Student: The target is the cyanophage baseplate Pam3 plug gp18 domain-containing protein from Acetobacteraceae: MIYSIPLDALPSQETSCTLSGQACRFWVRQLATGLYIDVWVNQNAIVSGCLCRNNVDILQNPASPLPGTLMVVDQQGAQDPDYTGLGDRYLLIYTERSS

The starting antibody Fv, numbered sequentially along each chain, is: VH: EVQLVESGGGLVQPGGSLRLSCAASGFSFSSSWMNWVRQAPGKGLEWVGEIKSKANGGTTHYAESVKGRFTISRDDSKNSLYLQMNSLKTEDTAVYYCARNTGLILFDGGSKATFDPWGQGTTVTVSS VL: DIVMTQTPLSLSVTPGQPASISCKSSQSLLDDDGHTNLNWVLQKPGQSPQRLIYEVSNRDSGVPDRFSGSGSGTDFTLKISRVEAEDVGVYYCMQLRSPPTFGQGTKLEIK

Computed backbone of the complex, before any changes:
Amino acid sequence: MIYSIPLDALPSQETSCTLSGQACRFWVRQLATGLYIDVWVNQNAIVSGCLCRNNVDILQNPASPLPGTLMVVDQQGAQDPDYTGLGDRYLLIYTERSS
Amino acid sequence: EVQLVESGGGLVQPGGSLRLSCAASGFSFSSSWMNWVRQAPGKGLEWVGEIKSKANGGTTHYAESVKGRFTISRDDSKNSLYLQMNSLKTEDTAVYYCARNTGLILFDGGSKATFDPWGQGTTVTVSS
Amino acid sequence: DIVMTQTPLSLSVTPGQPASISCKSSQSLLDDDGHTNLNWVLQKPGQSPQRLIYEVSNRDSGVPDRFSGSGSGTDFTLKISRVEAEDVGVYYCMQLRSPPTFGQGTKLEIK
């Protein structure tokens, strides 16, 4: 299953949802060097300060408690994201691995 | 700050028409799915309908109680959601809220909907 | 349509005491993908509704941990471990499969 996690075009935001049956929290923020994301699963930090690059998995290893990939994907090209395009041009996408 | 502000409520006679507006700010309205929910006096909440983003087809869905009488529309250039209500009945008397769907969007056109935030509401009274 | 039934419809609670609200659905809310889209919403006096809990048990940001949600299938519960004065209002369960439907609401008052 492929899901888009709604984000707003804001320089800093937190959002929460359930992915693969697990409570997730995200902190997405714009710095001078790019867009960064932190990810918590069941209140445990699993990703801290990850630079979001276009179409690059934020969840870096199979020991991750989430059985899937998490990426920010440019819908209009191949540019790395910035906050102004979040929720429209740049989508946060979770792709759950099939069993 | 994410805000939704409804307007356009008032007193109208049965059979009349009224158009409600919901002004959005602080988020990407054009990429958001939007909903109307109403609350009759002294009663609970009742979903009225939804409109998807244009990227997801811009389609609308309605509760059976309002289908054919109410029309939801959006103007993304004005960050505004609308509810056109025709052939109003006394049972349409309610506070009308707009709400943003912030749930996961499935690429097959569904959503794991959840509503956040809700607007402050606008009151519609249908009385002879 | 899925009918949502809340009990009790009214609760009067001494401050510091627990409260429990039941919500039952007329059919299972478990989706094929394992999600259960059951939310709890609070409407404080004179205010618009606000989300408290999404997907059965996940507290929204800023919701105190004295609130907890649980349940599965057709049976769901919202618990407040110690009721405080600011908890007064009407609590609604709602399901969002299709079409969205709400429980009748449970009015919580301080005794």

All structures and binding changes here are predictions, not measurements.

Heavy-chain Lys112 has no steady target contact. With isoleucine in its place, would the complex be more or less stable?

Tutor: Less stable, by prediction, so the starting design remains our template, the best so far. No reliable pose emerges to explain why.

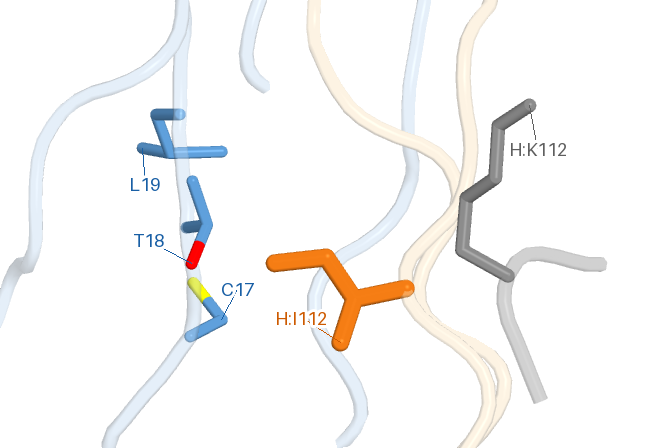
Heavy-chain Ile112 (orange) replaces lysine (gray), overlaid on the template pose by target Cys17, Thr18 and Leu19 (blue). Only one of the repeated predictions is pictured each time, with dashes for its possible hydrogen bonds; the text follows the consensus of the predictions, so the two can differ.

Student: Heavy-chain Ile105 hydrogen-bonds backbone to backbone with target Ser4, and light-chain Asn58 hydrogen-bonds to target Thr18. Would tyrosine and tryptophan in their respective places mature affinity?

Tutor: No, predicted affinity erodes, and the pose is uncertain. Either bulky ring might crowd the interface.

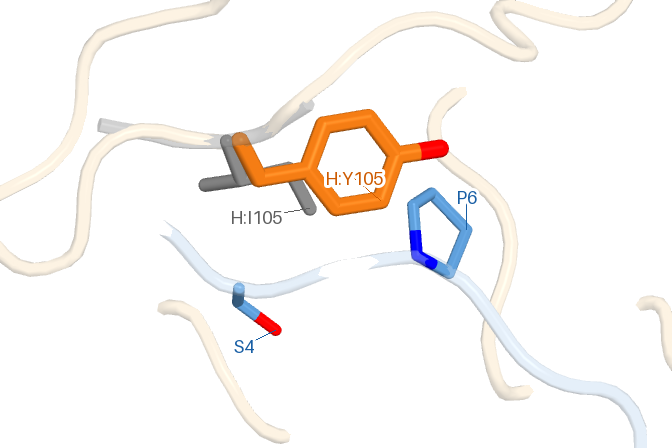
Tyrosine replaces heavy-chain Ile105 near target Ser4 and Pro6.

Student: Heavy-chain Thr102 grazes target Pro6, Leu104 rests against target Tyr3, Ile5, Cys17 and Leu19, and Phe107 against target Ile2. Are leucine, isoleucine and leucine in their respective places affinity-enhancing or affinity-reducing?

Tutor: Expected to be reducing, with contacts unresolved. All three replacements are hydrophobic, so shape may matter as well as greasiness.

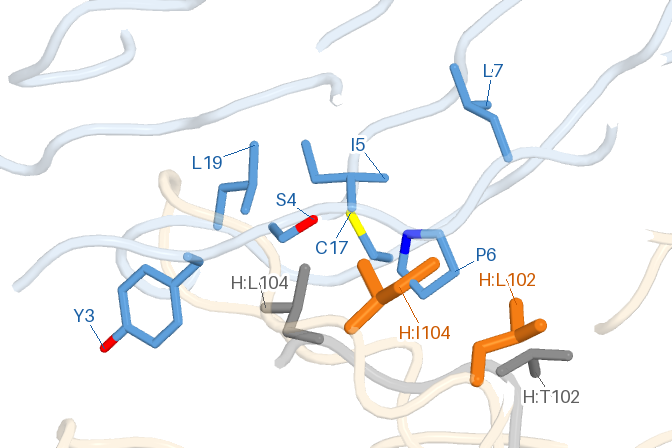
Heavy-chain Leu102 and Ile104, overlaid near target Tyr3, Ile5 and Pro6.

Student: Heavy-chain Ser28 brushes target Asp8 and Asp88, while heavy-chain Arg100 forms a salt bridge with that Asp8. Suppose arginine went in place of Ser28 and asparagine in place of Arg100?

Tutor: Modelled binding would probably weaken. The pose is unclear, but neutral asparagine cannot keep a salt bridge.

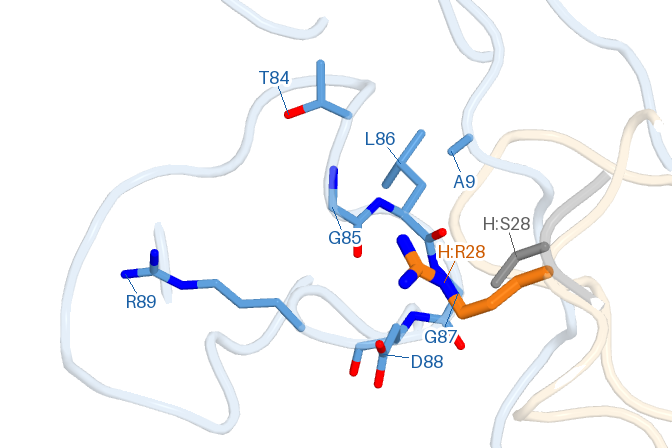
Heavy-chain Arg28, overlaid near target Ala9 and Asp88.

Student: With proline in place of that Arg100, and serine in place of heavy-chain Gly103, which skims target Pro6, would binding get stronger?

Tutor: No, it is predicted to weaken, without a dependable pose. Proline removes the charge, and either mutation could restrict the loop.

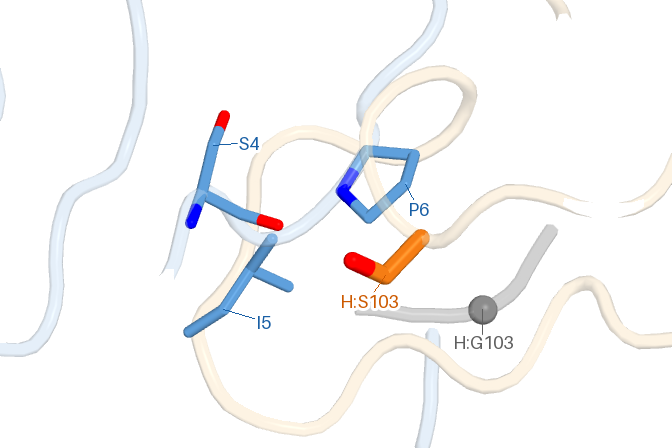
Heavy-chain Ser103, overlaid near target Ser4, Ile5 and Pro6.

Student: Would tyrosine in place of heavy-chain Phe107, which contacts target Ile2, make the complex more or less stable?

Tutor: Less stable in the model, with no clear placement. The added hydroxyl may be costly to bury against a hydrophobic partner.

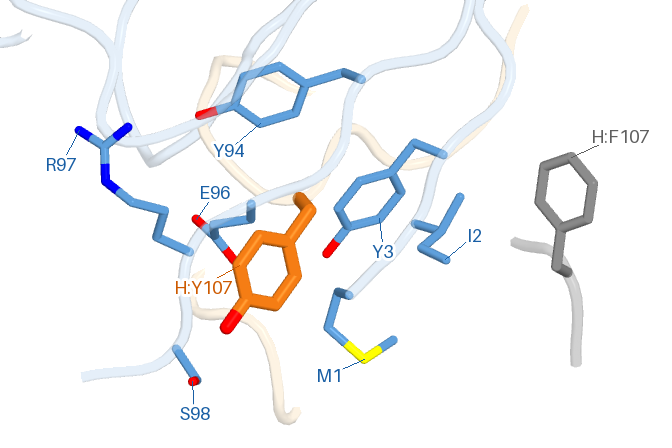
Heavy-chain Tyr107, overlaid near target Ile2 and Tyr94.

Student: Would glutamine in place of both heavy-chain Ile105, target Ser4's backbone partner, and light-chain Glu55, which leans on target Thr18, mature affinity?

Tutor: No, computed affinity falls, and the contacts are uncertain. Beta-branched isoleucine may hold an extended backbone better than glutamine or the earlier tyrosine, though neither round isolates it.

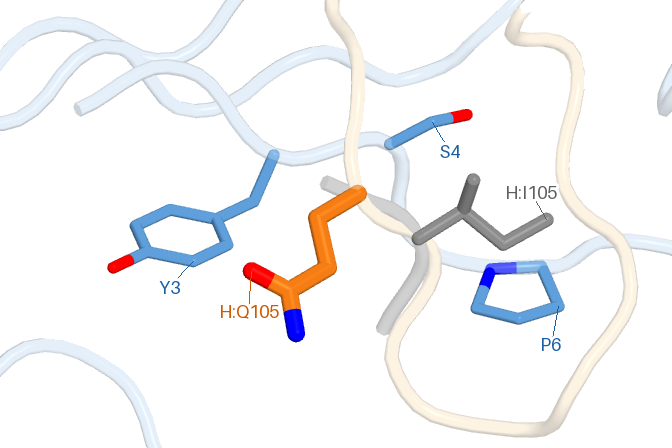
Glutamine replaces heavy-chain Ile105 near target Tyr3, Ser4 and Pro6.

Student: Heavy-chain Ser31 hydrogen-bonds to target Gly87's backbone, Leu104 covers the patch around target Ile5, and Leu106 touches target Met1 and Tyr3. Do asparagine, isoleucine and aspartate in their respective places enhance or reduce affinity?

Tutor: They are expected to reduce it. Without a trustworthy pose, the three effects cannot be separated.

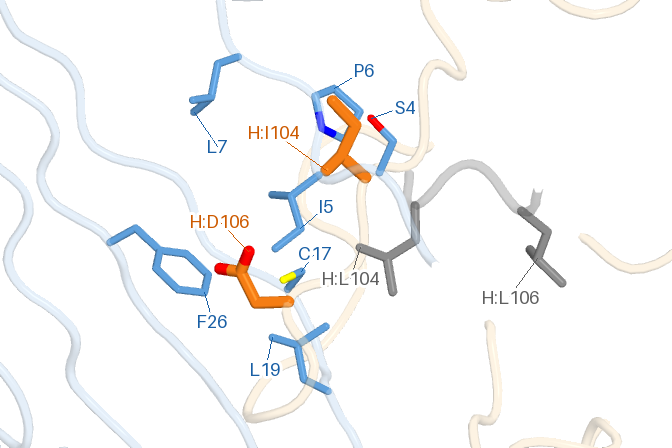
Heavy-chain Ile104 and Asp106, overlaid near target Ile5, Cys17 and Leu19.

Student: Suppose the only mutation were tyrosine in place of heavy-chain Arg100, target Asp8's partner?

Tutor: Predicted binding would probably weaken, leaving the pose unsettled. Like asparagine and proline, tyrosine lacks a positive charge, which suggests the salt bridge matters.

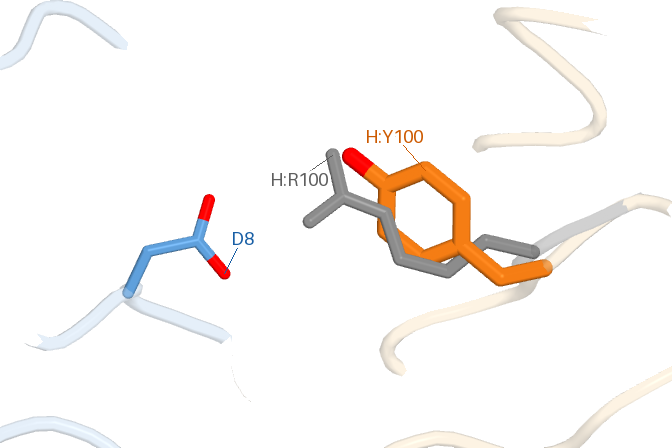
Heavy-chain Tyr100, overlaid near target Asp8.

Student: With glycine in place of heavy-chain Ser31, bonded to target Gly87, and phenylalanine in place of heavy-chain Leu106, against target Met1 and Tyr3, would binding strengthen?

Tutor: No, the model has it weakening, with no firm pose. Glycine gives up the bonding hydroxyl, and the ring may fit poorly.

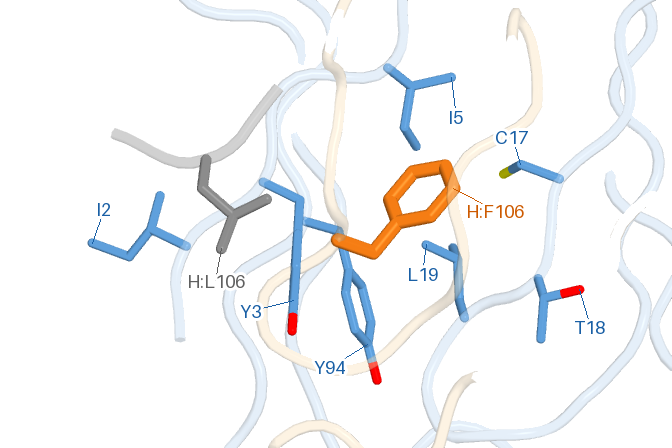
Heavy-chain Phe106, overlaid near target Ile2, Tyr3 and Ile5.

Student: With isoleucine in place of heavy-chain Thr102, which hardly reaches target Pro6, is the complex more or less stable?

Tutor: Computed to be less stable, so the template is still the starting design. Contacts are unresolved, but leucine also features in a losing variant, so this position may prefer polarity.

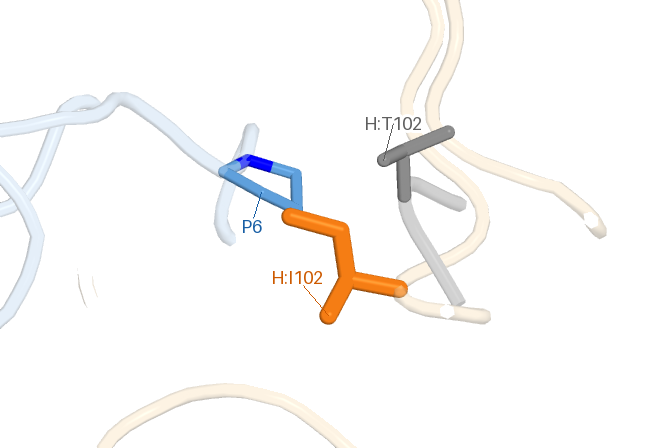
Heavy-chain Ile102, overlaid near target Pro6.

Student: Would threonine in place of heavy-chain Ser28, in glancing contact with target Asp8 and Asp88, count as affinity-maturing?

Tutor: Yes, predicted affinity matures, and this becomes the template. Thr28 packs against target Asp8, bonds to it through its own backbone, and hydrogen-bonds to target Ala9's backbone. Heavy-chain Ile105 also gains contact with target Pro6. The extra methyl probably adds packing and steadies the hydroxyl.

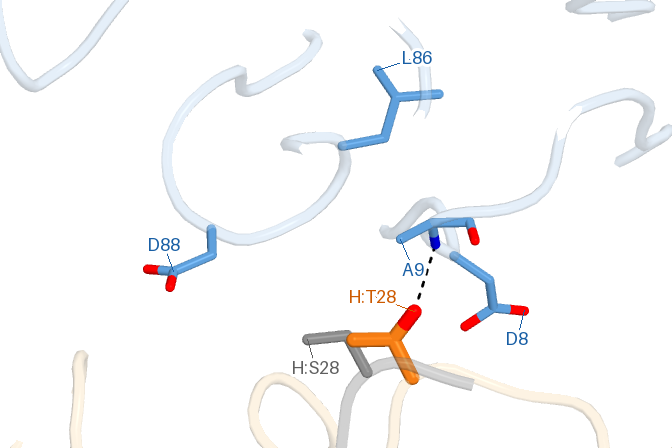
Threonine replaces heavy-chain Ser28 near target Asp8 and Ala9.

Student: Heavy-chain Phe27 grazes target Asp8, Gly103 skims target Pro6, and Leu106 meets target Tyr3. Are tyrosine, leucine and aspartate in their respective places enhancing or reducing?

Tutor: Expected to be strongly reducing, with no reliable pose. Losing glycine's flexibility or adding an acid beside target Tyr3 could contribute.

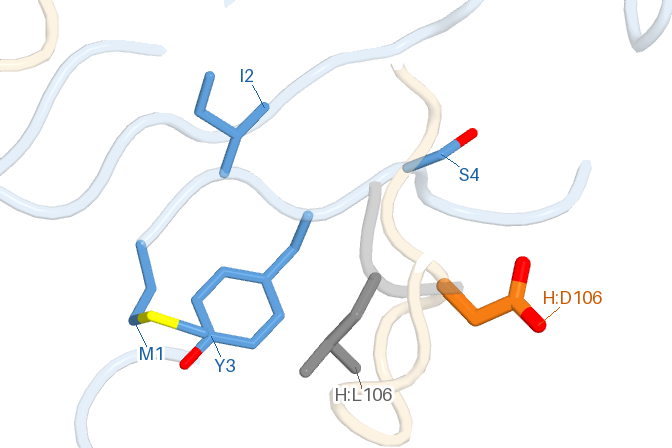
Aspartate replaces heavy-chain Leu106 near target Met1 and Tyr3.

Student: Suppose asparagine alone went in place of that lightly touching Phe27?

Tutor: Modelled binding would probably weaken greatly. The pose is uncertain, and so slight a contact cannot explain the loss. Perhaps the ring supports its own loop.

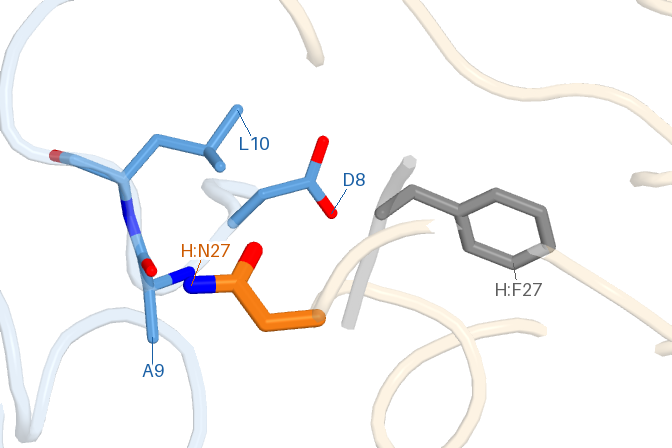
Heavy-chain Asn27, overlaid near target Asp8, Ala9 and Leu10.

Student: In this template, heavy-chain Ser31 rests on target Gly87, and light-chain His35 on target Tyr3. With asparagine and threonine in their respective places, would binding get stronger?

Tutor: Yes, it is predicted to, and both enter the template. Asn31 keeps the Gly87 contact and hydrogen-bonds to the backbones of target Leu7 and Leu86, while Thr35 has no steady contact. The amide's reach plausibly helps, though it is never tested alone and also appears in an earlier losing combination.

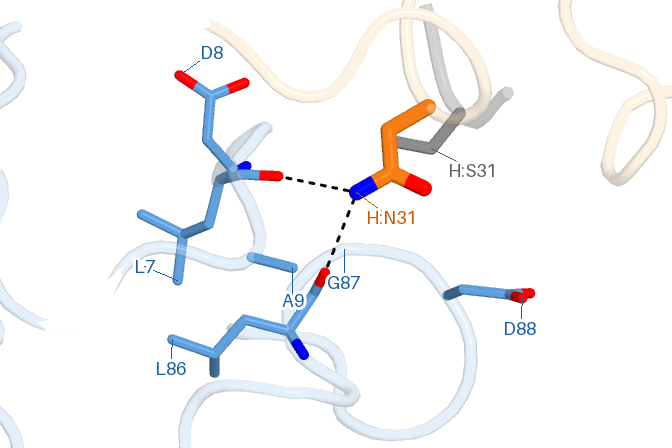
Asparagine replaces heavy-chain Ser31 near target Leu7, Leu86 and Gly87.

Student: Take aspartate in place of that Asn31, phenylalanine in place of heavy-chain Leu106, which touches target Tyr3, and serine in place of light-chain Asp33, which hydrogen-bonds to the same tyrosine. More or less stable?

Tutor: Far less stable by prediction, so the template stays. New contacts are unclear, but aspartate cannot donate hydrogen bonds as the amide does, and serine may fall short of the tyrosine.

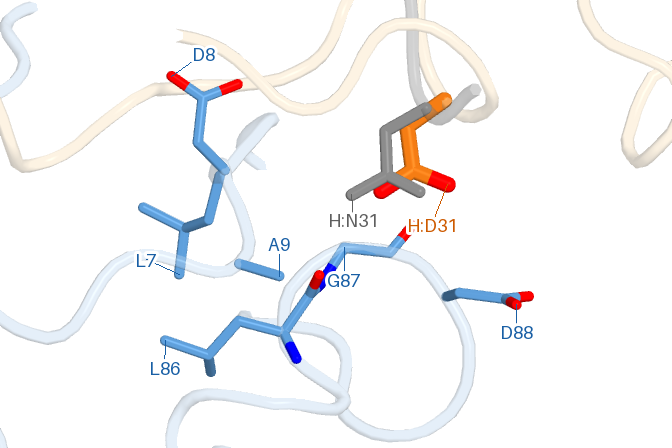
Heavy-chain Asp31, overlaid near target Leu7, Asp8 and Leu86.

Student: Heavy-chain Leu106 touches target Tyr3, while heavy-chain Lys112 and light-chain Thr35 lack steady contacts. Would arginine, isoleucine and histidine in their respective places mature affinity?

Tutor: Yes, predicted affinity rises greatly, and all three are kept. Each packs against target Tyr3, so surrounding that ring may explain the gain. None earns sole credit, and Ile112 alone worsens the starting design, suggesting that context matters.

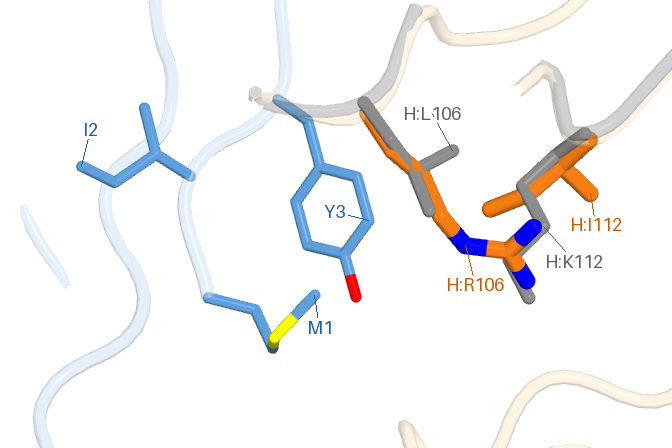
Heavy-chain Arg106 and Ile112 replace leucine and lysine near target Met1, Ile2 and Tyr3.

Student: Which design is best overall?

Tutor: That one, with a confidently modelled interface and predicted binding far better than the start's: VH: EVQLVESGGGLVQPGGSLRLSCAASGFTFSNSWMNWVRQAPGKGLEWVGEIKSKANGGTTHYAESVKGRFTISRDDSKNSLYLQMNSLKTEDTAVYYCARNTGLIRFDGGSIATFDPWGQGTTVTVSS VL: DIVMTQTPLSLSVTPGQPASISCKSSQSLLDDDGHTNLNWVLQKPGQSPQRLIYEVSNRDSGVPDRFSGSGSGTDFTLKISRVEAEDVGVYYCMQLRSPPTFGQGTKLEIK

It differs by heavy-chain Thr28, Asn31, Arg106 and Ile112, with light-chain His35 restored.

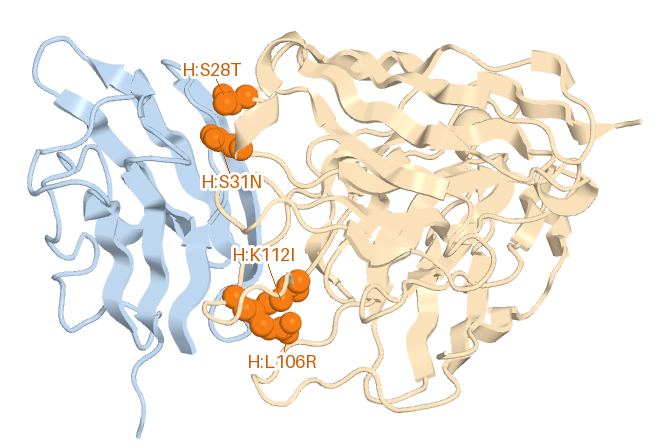
The final complex, with target pale blue, binder pale orange and changed side chains as orange spheres.

Student: What does this target want from a binder?

Tutor: The predictions favor a heavy-chain CDR3 that pairs with the target's first strand through the backbones of Ile105 and Phe107, with Leu104 on the hydrophobic patch and Phe107's ring against target Ile2. They favor surrounding target Tyr3 with heavy-chain Arg106 and Ile112 and light-chain His35 for packing, plus light-chain Asp33 for a hydrogen bond. Light-chain Tyr54, Glu55 and Asn58 cover target Ser16 through Thr18.

At the target's loops, they favor a positive charge at heavy-chain 100 and compact, neutral hydrogen-bonding residues at 28 and 31. On the heavy chain, they disfavor losing Arg100, asparagine at 27, isoleucine at 102 and tyrosine at 107. Isoleucine at 104 and aspartate or phenylalanine at 106 also look best avoided, though that evidence comes only from combined mutations.